Biochemist: A phenylalanine sits in the loop just past the greasy first helix of our target, a GST N-terminal domain-containing protein.

The target sequence is: MKLVRWFLGCIILFFNFVFTPRSKKRASDEQAQLDQQTSQFKLYQFKACPFCVKVRRAIKREGLNIETRDAKDNEQYRQELLEQGGKVKVPCLRIEQNGQVQWLYESNDIIAYLNKVAA

The starting 72-residue minibinder is: DEEEEEEKEVEKFMTYMGTIAKLYRNGKLSDKEAMSIGLRAFRKFMIKRMKDEKARKLFEELMEELLEIIEQ

A model of the two together, with the target as the first chain:
């Protein structure tokens, strides 16, 4: 199954590259305000996970700048997902806003949230 | 010969993928449409070339899983 999942990852990464989304453009001050909001966000992800690719595509489309944390190659990020988020599952968006932290799982929920942020 | 015909089939596939990518970049296809059309074309291209029935079935299952994720 690992080899099979690896092959699926290669396929999705290839098509993600071929169909690279265009980023939404904004006035520089509007982008700076948005970047300030998203500067505290962290996306825990695996590079080749199709669900993670969906989220990264949405981030790219909306012109958002969000730090990614590759939980496949970093044991500390996996520990953060488990201990603070509650489970080792990707994608997961860590939302820090107004002094509060939310751990949002599920790719479609993350995309819906980010679409609201970018609106 | 077989190698030359294979190269022509690969060129046809690559040309089709380039056309889809161009439509996507020009705003004629949504994000989901471009990914779905591209993946479905790849599935069809690969299935026609696979001789091993077991490998073909596995590939079809993987592609369907991927399409379900993308088309959600």
């Amino acid at each position: 199954m690992k080899l099979v999942r690896w092959f699926l990852g290669c396929i999705i990464l290839f098509f993600n590259f071929v169909f690279t989304p265009r980023s939404k453009k904004r006035a520089s001050d509007e982008q700076a305000q948005l970047d300030q909001q998203t500067s505290q966000f962290k996306l825990y992800q695996f590079k080749a996970c199709p669900f993670c690719v969906k989220v990264r595509r949405a981030i790219k489309r909306e012109g958002l700048n969000i730090e990614t944390r590759d939980a496949k190659d970093n044991e500390q990020y996996r520990q953060e997902l488990l201990e603070q988020g509650g489970k080792v599952k990707v994608p997961c968006l860590r939302i820090e806003q107004n002094g509060q932290v939310q751990w949002l799982y599920e790719s479609n929920d993350i995309i819906a949230y980010l679409n609201k942020v970018a609106a | 010969d077989e190698e030359e015909e294979e190269e022509k089939e690969v060129e046809k596939f690559m040309t089709y993928m380039g056309t889809i990518a161009k439509l996507y970049r020009n705003g004629k296809l949504s994000d989901k449409e471009a990914m779905s059309i591209g993946l479905r074309a790849f599935r069809k291209f690969m299935i026609k070339r696979m001789k091993d029935e077991k490998a073909r079935k596995l590939f079809e299952e993987l592609m369907e899983e991927l399409l379900e994720i993308i088309e959600q």

How do they meet?

Structural biologist: Every structure and verdict on binding here comes from prediction, not measurement. That phenylalanine, target F19, is surrounded by binder M17, I20, A21 and Y24 from helix 1, and A34 and M35 from helix 2. Helix 2 also covers target F15, and its D31 forms salt bridges with target R57 and R61. Helix 3 runs from target V4 to P50 and F51.

Biochemist: With that binder as the reference, what do the changes Y24L+M35E+I69L do?

Structural biologist: The modelled interaction gets much weaker. The binder sits differently: position 24 leaves target F19 and P21, 69 leaves P50 and F51, and 35 trades F15, F19 and R57 for V4. A charged glutamate probably suits that aromatic patch poorly.

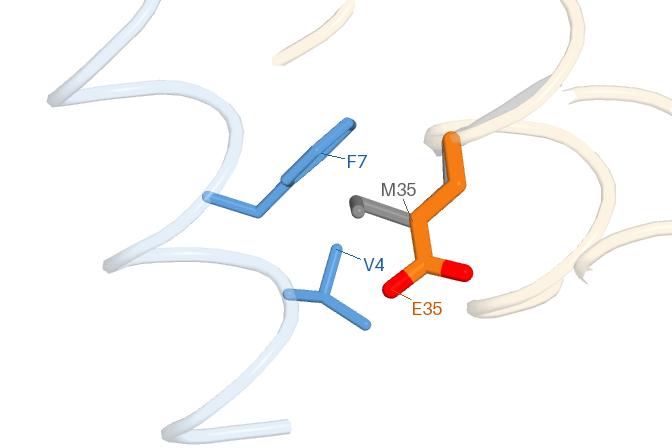
M35E is superposed near target V4 and F7, with the old side chain gray, the new orange and target residues blue. Only one of the repeated predictions is pictured each time, with dashes for its possible hydrogen bonds; the text goes by what most predictions agree on, which may be fewer bonds.

Biochemist: And A21G+F59M+L62F?

Structural biologist: Predicted binding weakens. Lacking a side chain, binder G21 only grazes target F19, while positions 59 and 62 move from target F7 and V4 onto L8.

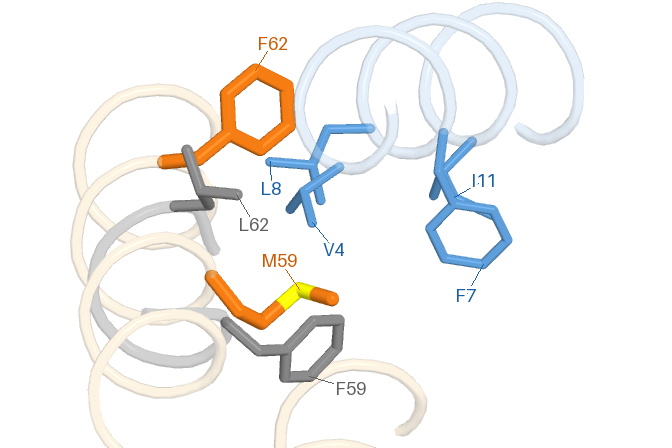
L62F+F59M appears with target V4, F7, L8 and I11.

Biochemist: What about M35V+L62M+L66W?

Structural biologist: The interaction is far weaker in the model, with no reliable placement of the binder. Its L66 normally nestles against target I11, I12 and P50, where tryptophan may be too bulky, and valine may lack M35's reach.

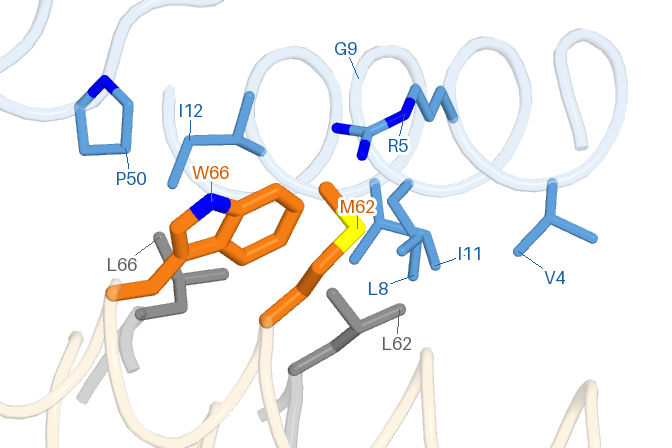
L66W+L62M is shown with target residues including V4, I12 and P50.

Biochemist: How does A21Y+D31E+G38A fare?

Structural biologist: Computed binding drops sharply. In a new orientation, binder Y21 meets target R5 and L8 instead of F19, A38 rests on L8, and E31 gives up the arginine salt bridges for V4.

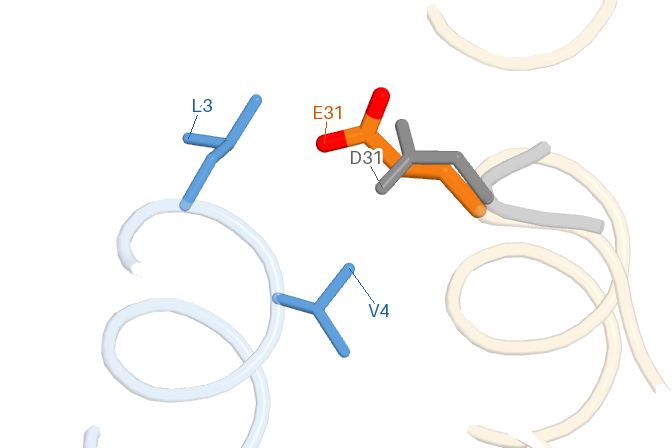
D31E is superposed beside target L3 and V4.

Biochemist: What comes of Y24R+G38A+E65P?

Structural biologist: A much weaker modelled interaction, and no trustworthy arrangement. The binder loses the ring that lies on target F19 and P21, and the acid that pairs with target R5. Proline probably also disrupts helix 3.

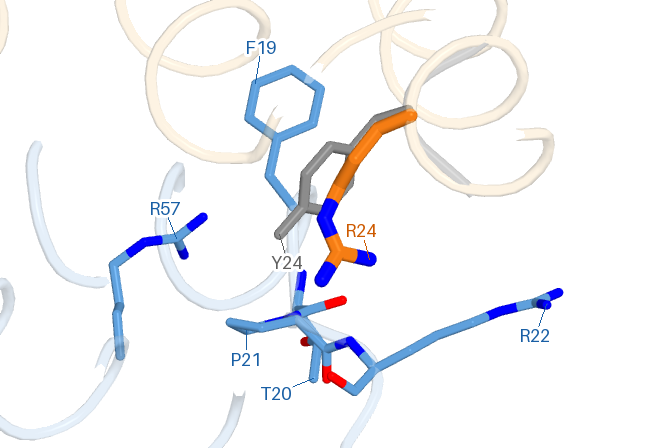
Y24R is overlaid near target F19, P21 and R22.

Biochemist: And R25E+D31E+G38A?

Structural biologist: The predicted interaction gets weaker. The binder relocates, its E25 pairing with target R5 and its E31 leaving R57 and R61 for V4. A new salt bridge need not mean a better interface.

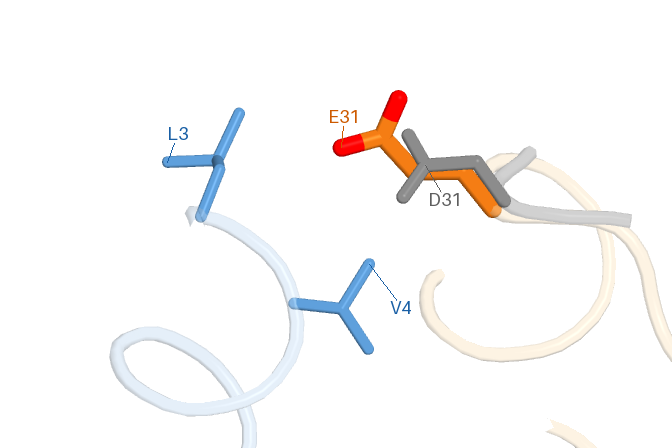
D31E is overlaid next to target L3 and V4.

Biochemist: What does K32T+A34G+F45L do?

Structural biologist: It strengthens the modelled interaction and becomes the reference. In helix 2, T32 gains a hydrogen bond to target R61, G34 keeps only a light touch on F19, and L45 has no lasting contact. Binder Y24 now hydrogen-bonds to the backbone of target T20, and D31 adds a backbone hydrogen bond with R57.

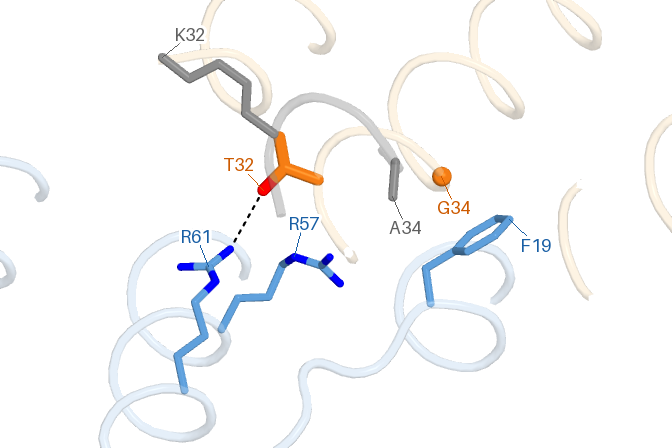
A34G+K32T appears with target F19, R57 and R61.

Biochemist: From there, T32K+G34A+L67I?

Structural biologist: Predicted binding holds about level, so the reference stays. Position 32 loses its bond to target R61, A34 leans on F19 again, and I67 makes no stable contact. Since both reversions are tolerated, the contacts don't readily explain the previous round's gain.

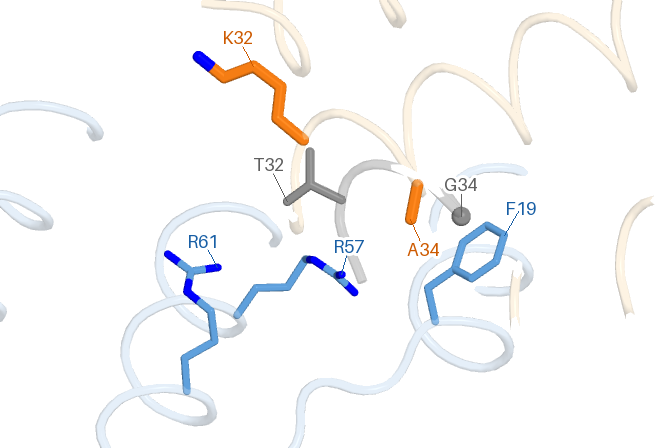
G34A+T32K is drawn with target F19, R57 and R61.

Biochemist: How about A21G+R25E+F59W?

Structural biologist: The computed interaction weakens. Binder positions 21 and 59 lose touch with the target, and E25 again pairs with target R5 in a different orientation. An acid there may encourage a competing arrangement.

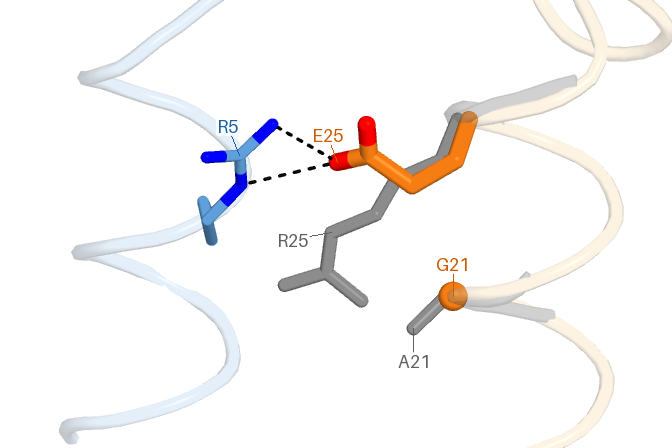
R25E+A21G is superposed beside target R5.

Biochemist: And G34V+F59M+L62D?

Structural biologist: Modelled binding is much weaker. The binder shifts, with position 59 letting go of target L8, and 62 of both R5 and L8. Aspartate is probably a poor substitute against that greasy leucine.

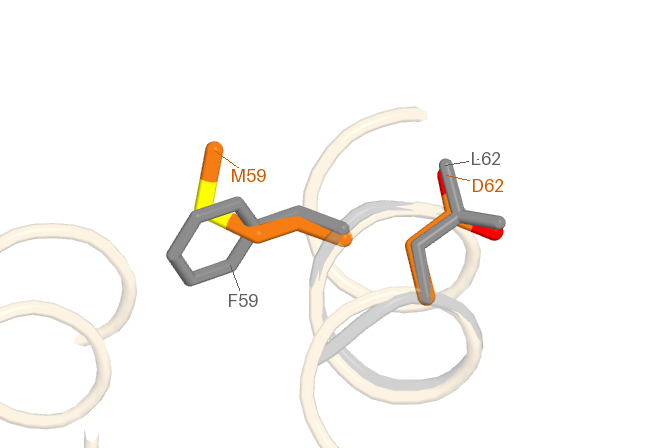
L62D+F59M is shown with the binders superposed.

Biochemist: What happens with M17P+G38A+F59M?

Structural biologist: The predicted interaction weakens greatly, and the binder's position becomes uncertain. Its M17 ordinarily spans target F15 and F19; proline lacks that reach and likely distorts helix 1.

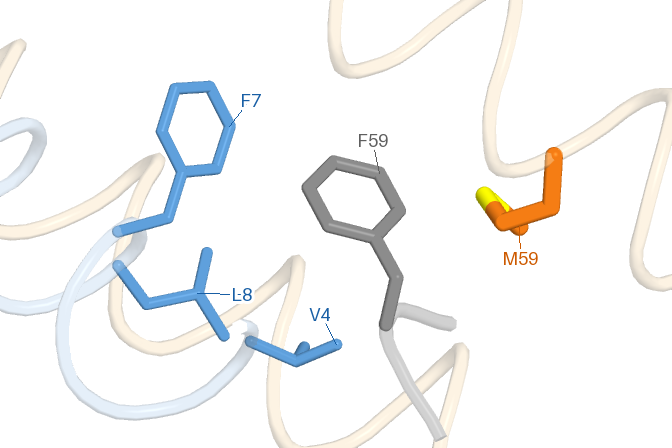
F59M is overlaid near target V4, F7 and L8.

Biochemist: What about A21I+L39M+L66I?

Structural biologist: The modelled interaction gets stronger, making this the reference. Binder I21 presses on target V18 and F19, which alanine only brushes. M39 keeps target F15 covered, and I66 adds L8 to I12 and P50. Binder F59 also picks up F7. Fuller hydrophobic packing plausibly helps, though no single change can take the credit.

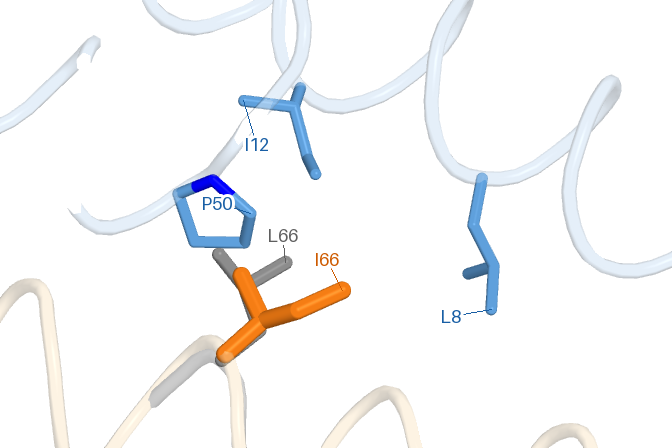
L66I appears with target L8, I12 and P50.

Biochemist: And G34W+M39F+M46E?

Structural biologist: Computed binding falls steeply, leaving no dependable structure. Large rings at 34 and 39 may crowd target F19 and F15, while E46 puts charge where methionine lies against target F7.

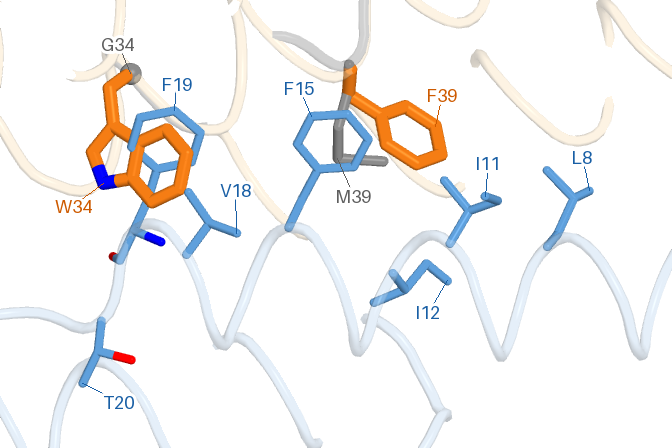
M39F+G34W is overlaid among target residues including F15 and F19.

Biochemist: How does F42K+A55V+M63L turn out?

Structural biologist: Far weaker in the prediction, which cannot place the binder with confidence. Its F42 normally sits among target F7, I11 and F15, and burying lysine there is probably costly.

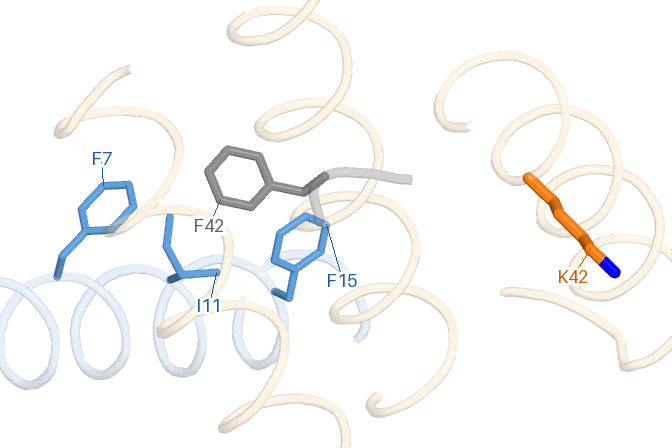
F42K is superposed with target F7, I11 and F15.

Biochemist: What of I20T+I21V+A55Y?

Structural biologist: The modelled interaction is essentially unchanged, and the reference stands. Binder T20 and V21 still reach target F19. Position 21 loses target V18 while Y55 settles on V4, so the effects may cancel.

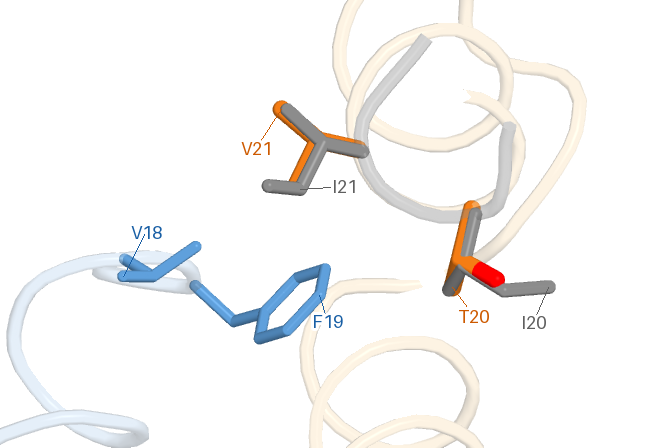
I21V+I20T is drawn beside target V18 and F19.

Biochemist: And R25A+M39K+I69R?

Structural biologist: Predicted binding gets weaker. The binder reorients: position 25 loses its backbone hydrogen bond with target R22, 39 leaves F15, and 69 leaves P50 and F51. Those last two nonpolar spots presumably disfavor charge.

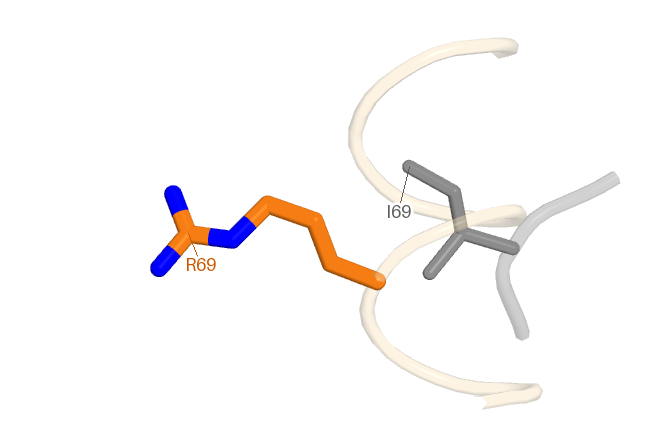
I69R is shown with the binders overlaid.

Biochemist: What does I21Q+M46Y+L58K give?

Structural biologist: A weaker computed interaction. Binder Q21 keeps target V18 but loses F19, Y46 comes off F7, and K58 merely skims V4, where leucine covers M1 and V4. Thinner hydrophobic coverage is the likely cause.

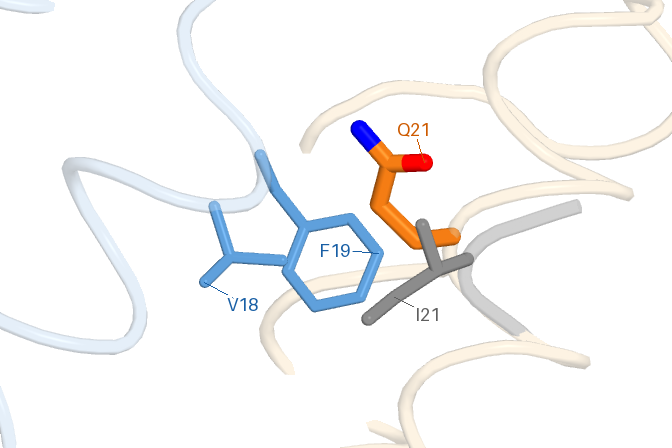
I21Q appears beside target V18 and F19.

Biochemist: And D31R+F59Y+I70V?

Structural biologist: The modelled interaction becomes much weaker, without a credible docking. Arginine replaces the binder aspartate that pairs with target R57 and R61, probably turning attraction into repulsion. Y59 also adds a hydroxyl to a ring that lies on target F7 and L8.

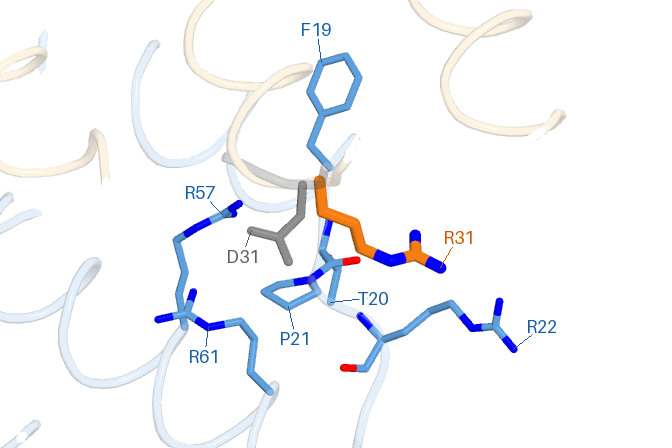
D31R is shown with target residues including P21, R57 and R61.

Biochemist: Which design is best overall?

Structural biologist: The one carrying K32T+A34G+F45L and A21I+L39M+L66I. Its interface is confidently predicted, and its modelled interaction is much stronger than the starting design's.

Its sequence is: DEEEEEEKEVEKFMTYMGTIIKLYRNGKLSDTEGMSIGMRAFRKLMIKRMKDEKARKLFEELMEEILEIIEQ

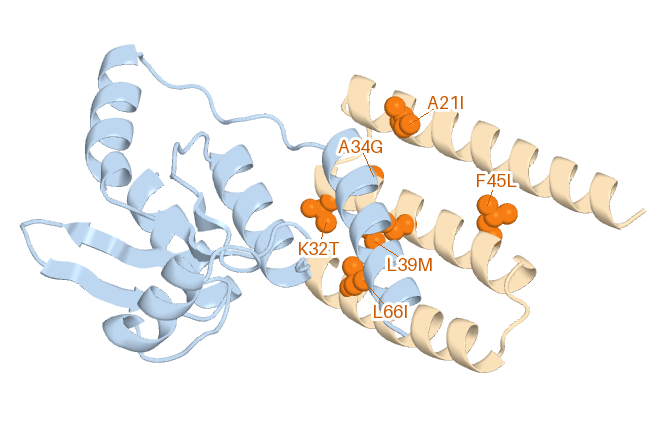
The whole complex shows the target pale blue, the binder pale orange and side chains that differ from the start as orange spheres.

Biochemist: So what does this target want from a binder?

Structural biologist: The predictions favor a continuous hydrophobic cover over its first helix and the following loop. Binder M17, I20, Y24 and M35 surround target F19, with a branched aliphatic residue at 21. Binder M39 and F42 cover target F15; nonpolar side chains at 46, 58, 59, 62 and 63 follow target M1 through L8; and isoleucines at 66 and 69 meet target P50. Aspartate at 31 supplies the charged anchor to target R57 and R61.

They disfavor charges within that hydrophobic face, arginine at 31, glutamate at 25, prolines in the helices and tryptophan at 34 or 66. Glycine looks safest at 38, since every round with alanine there weakens predicted binding. The changes always come in groups, so each preference remains an inference.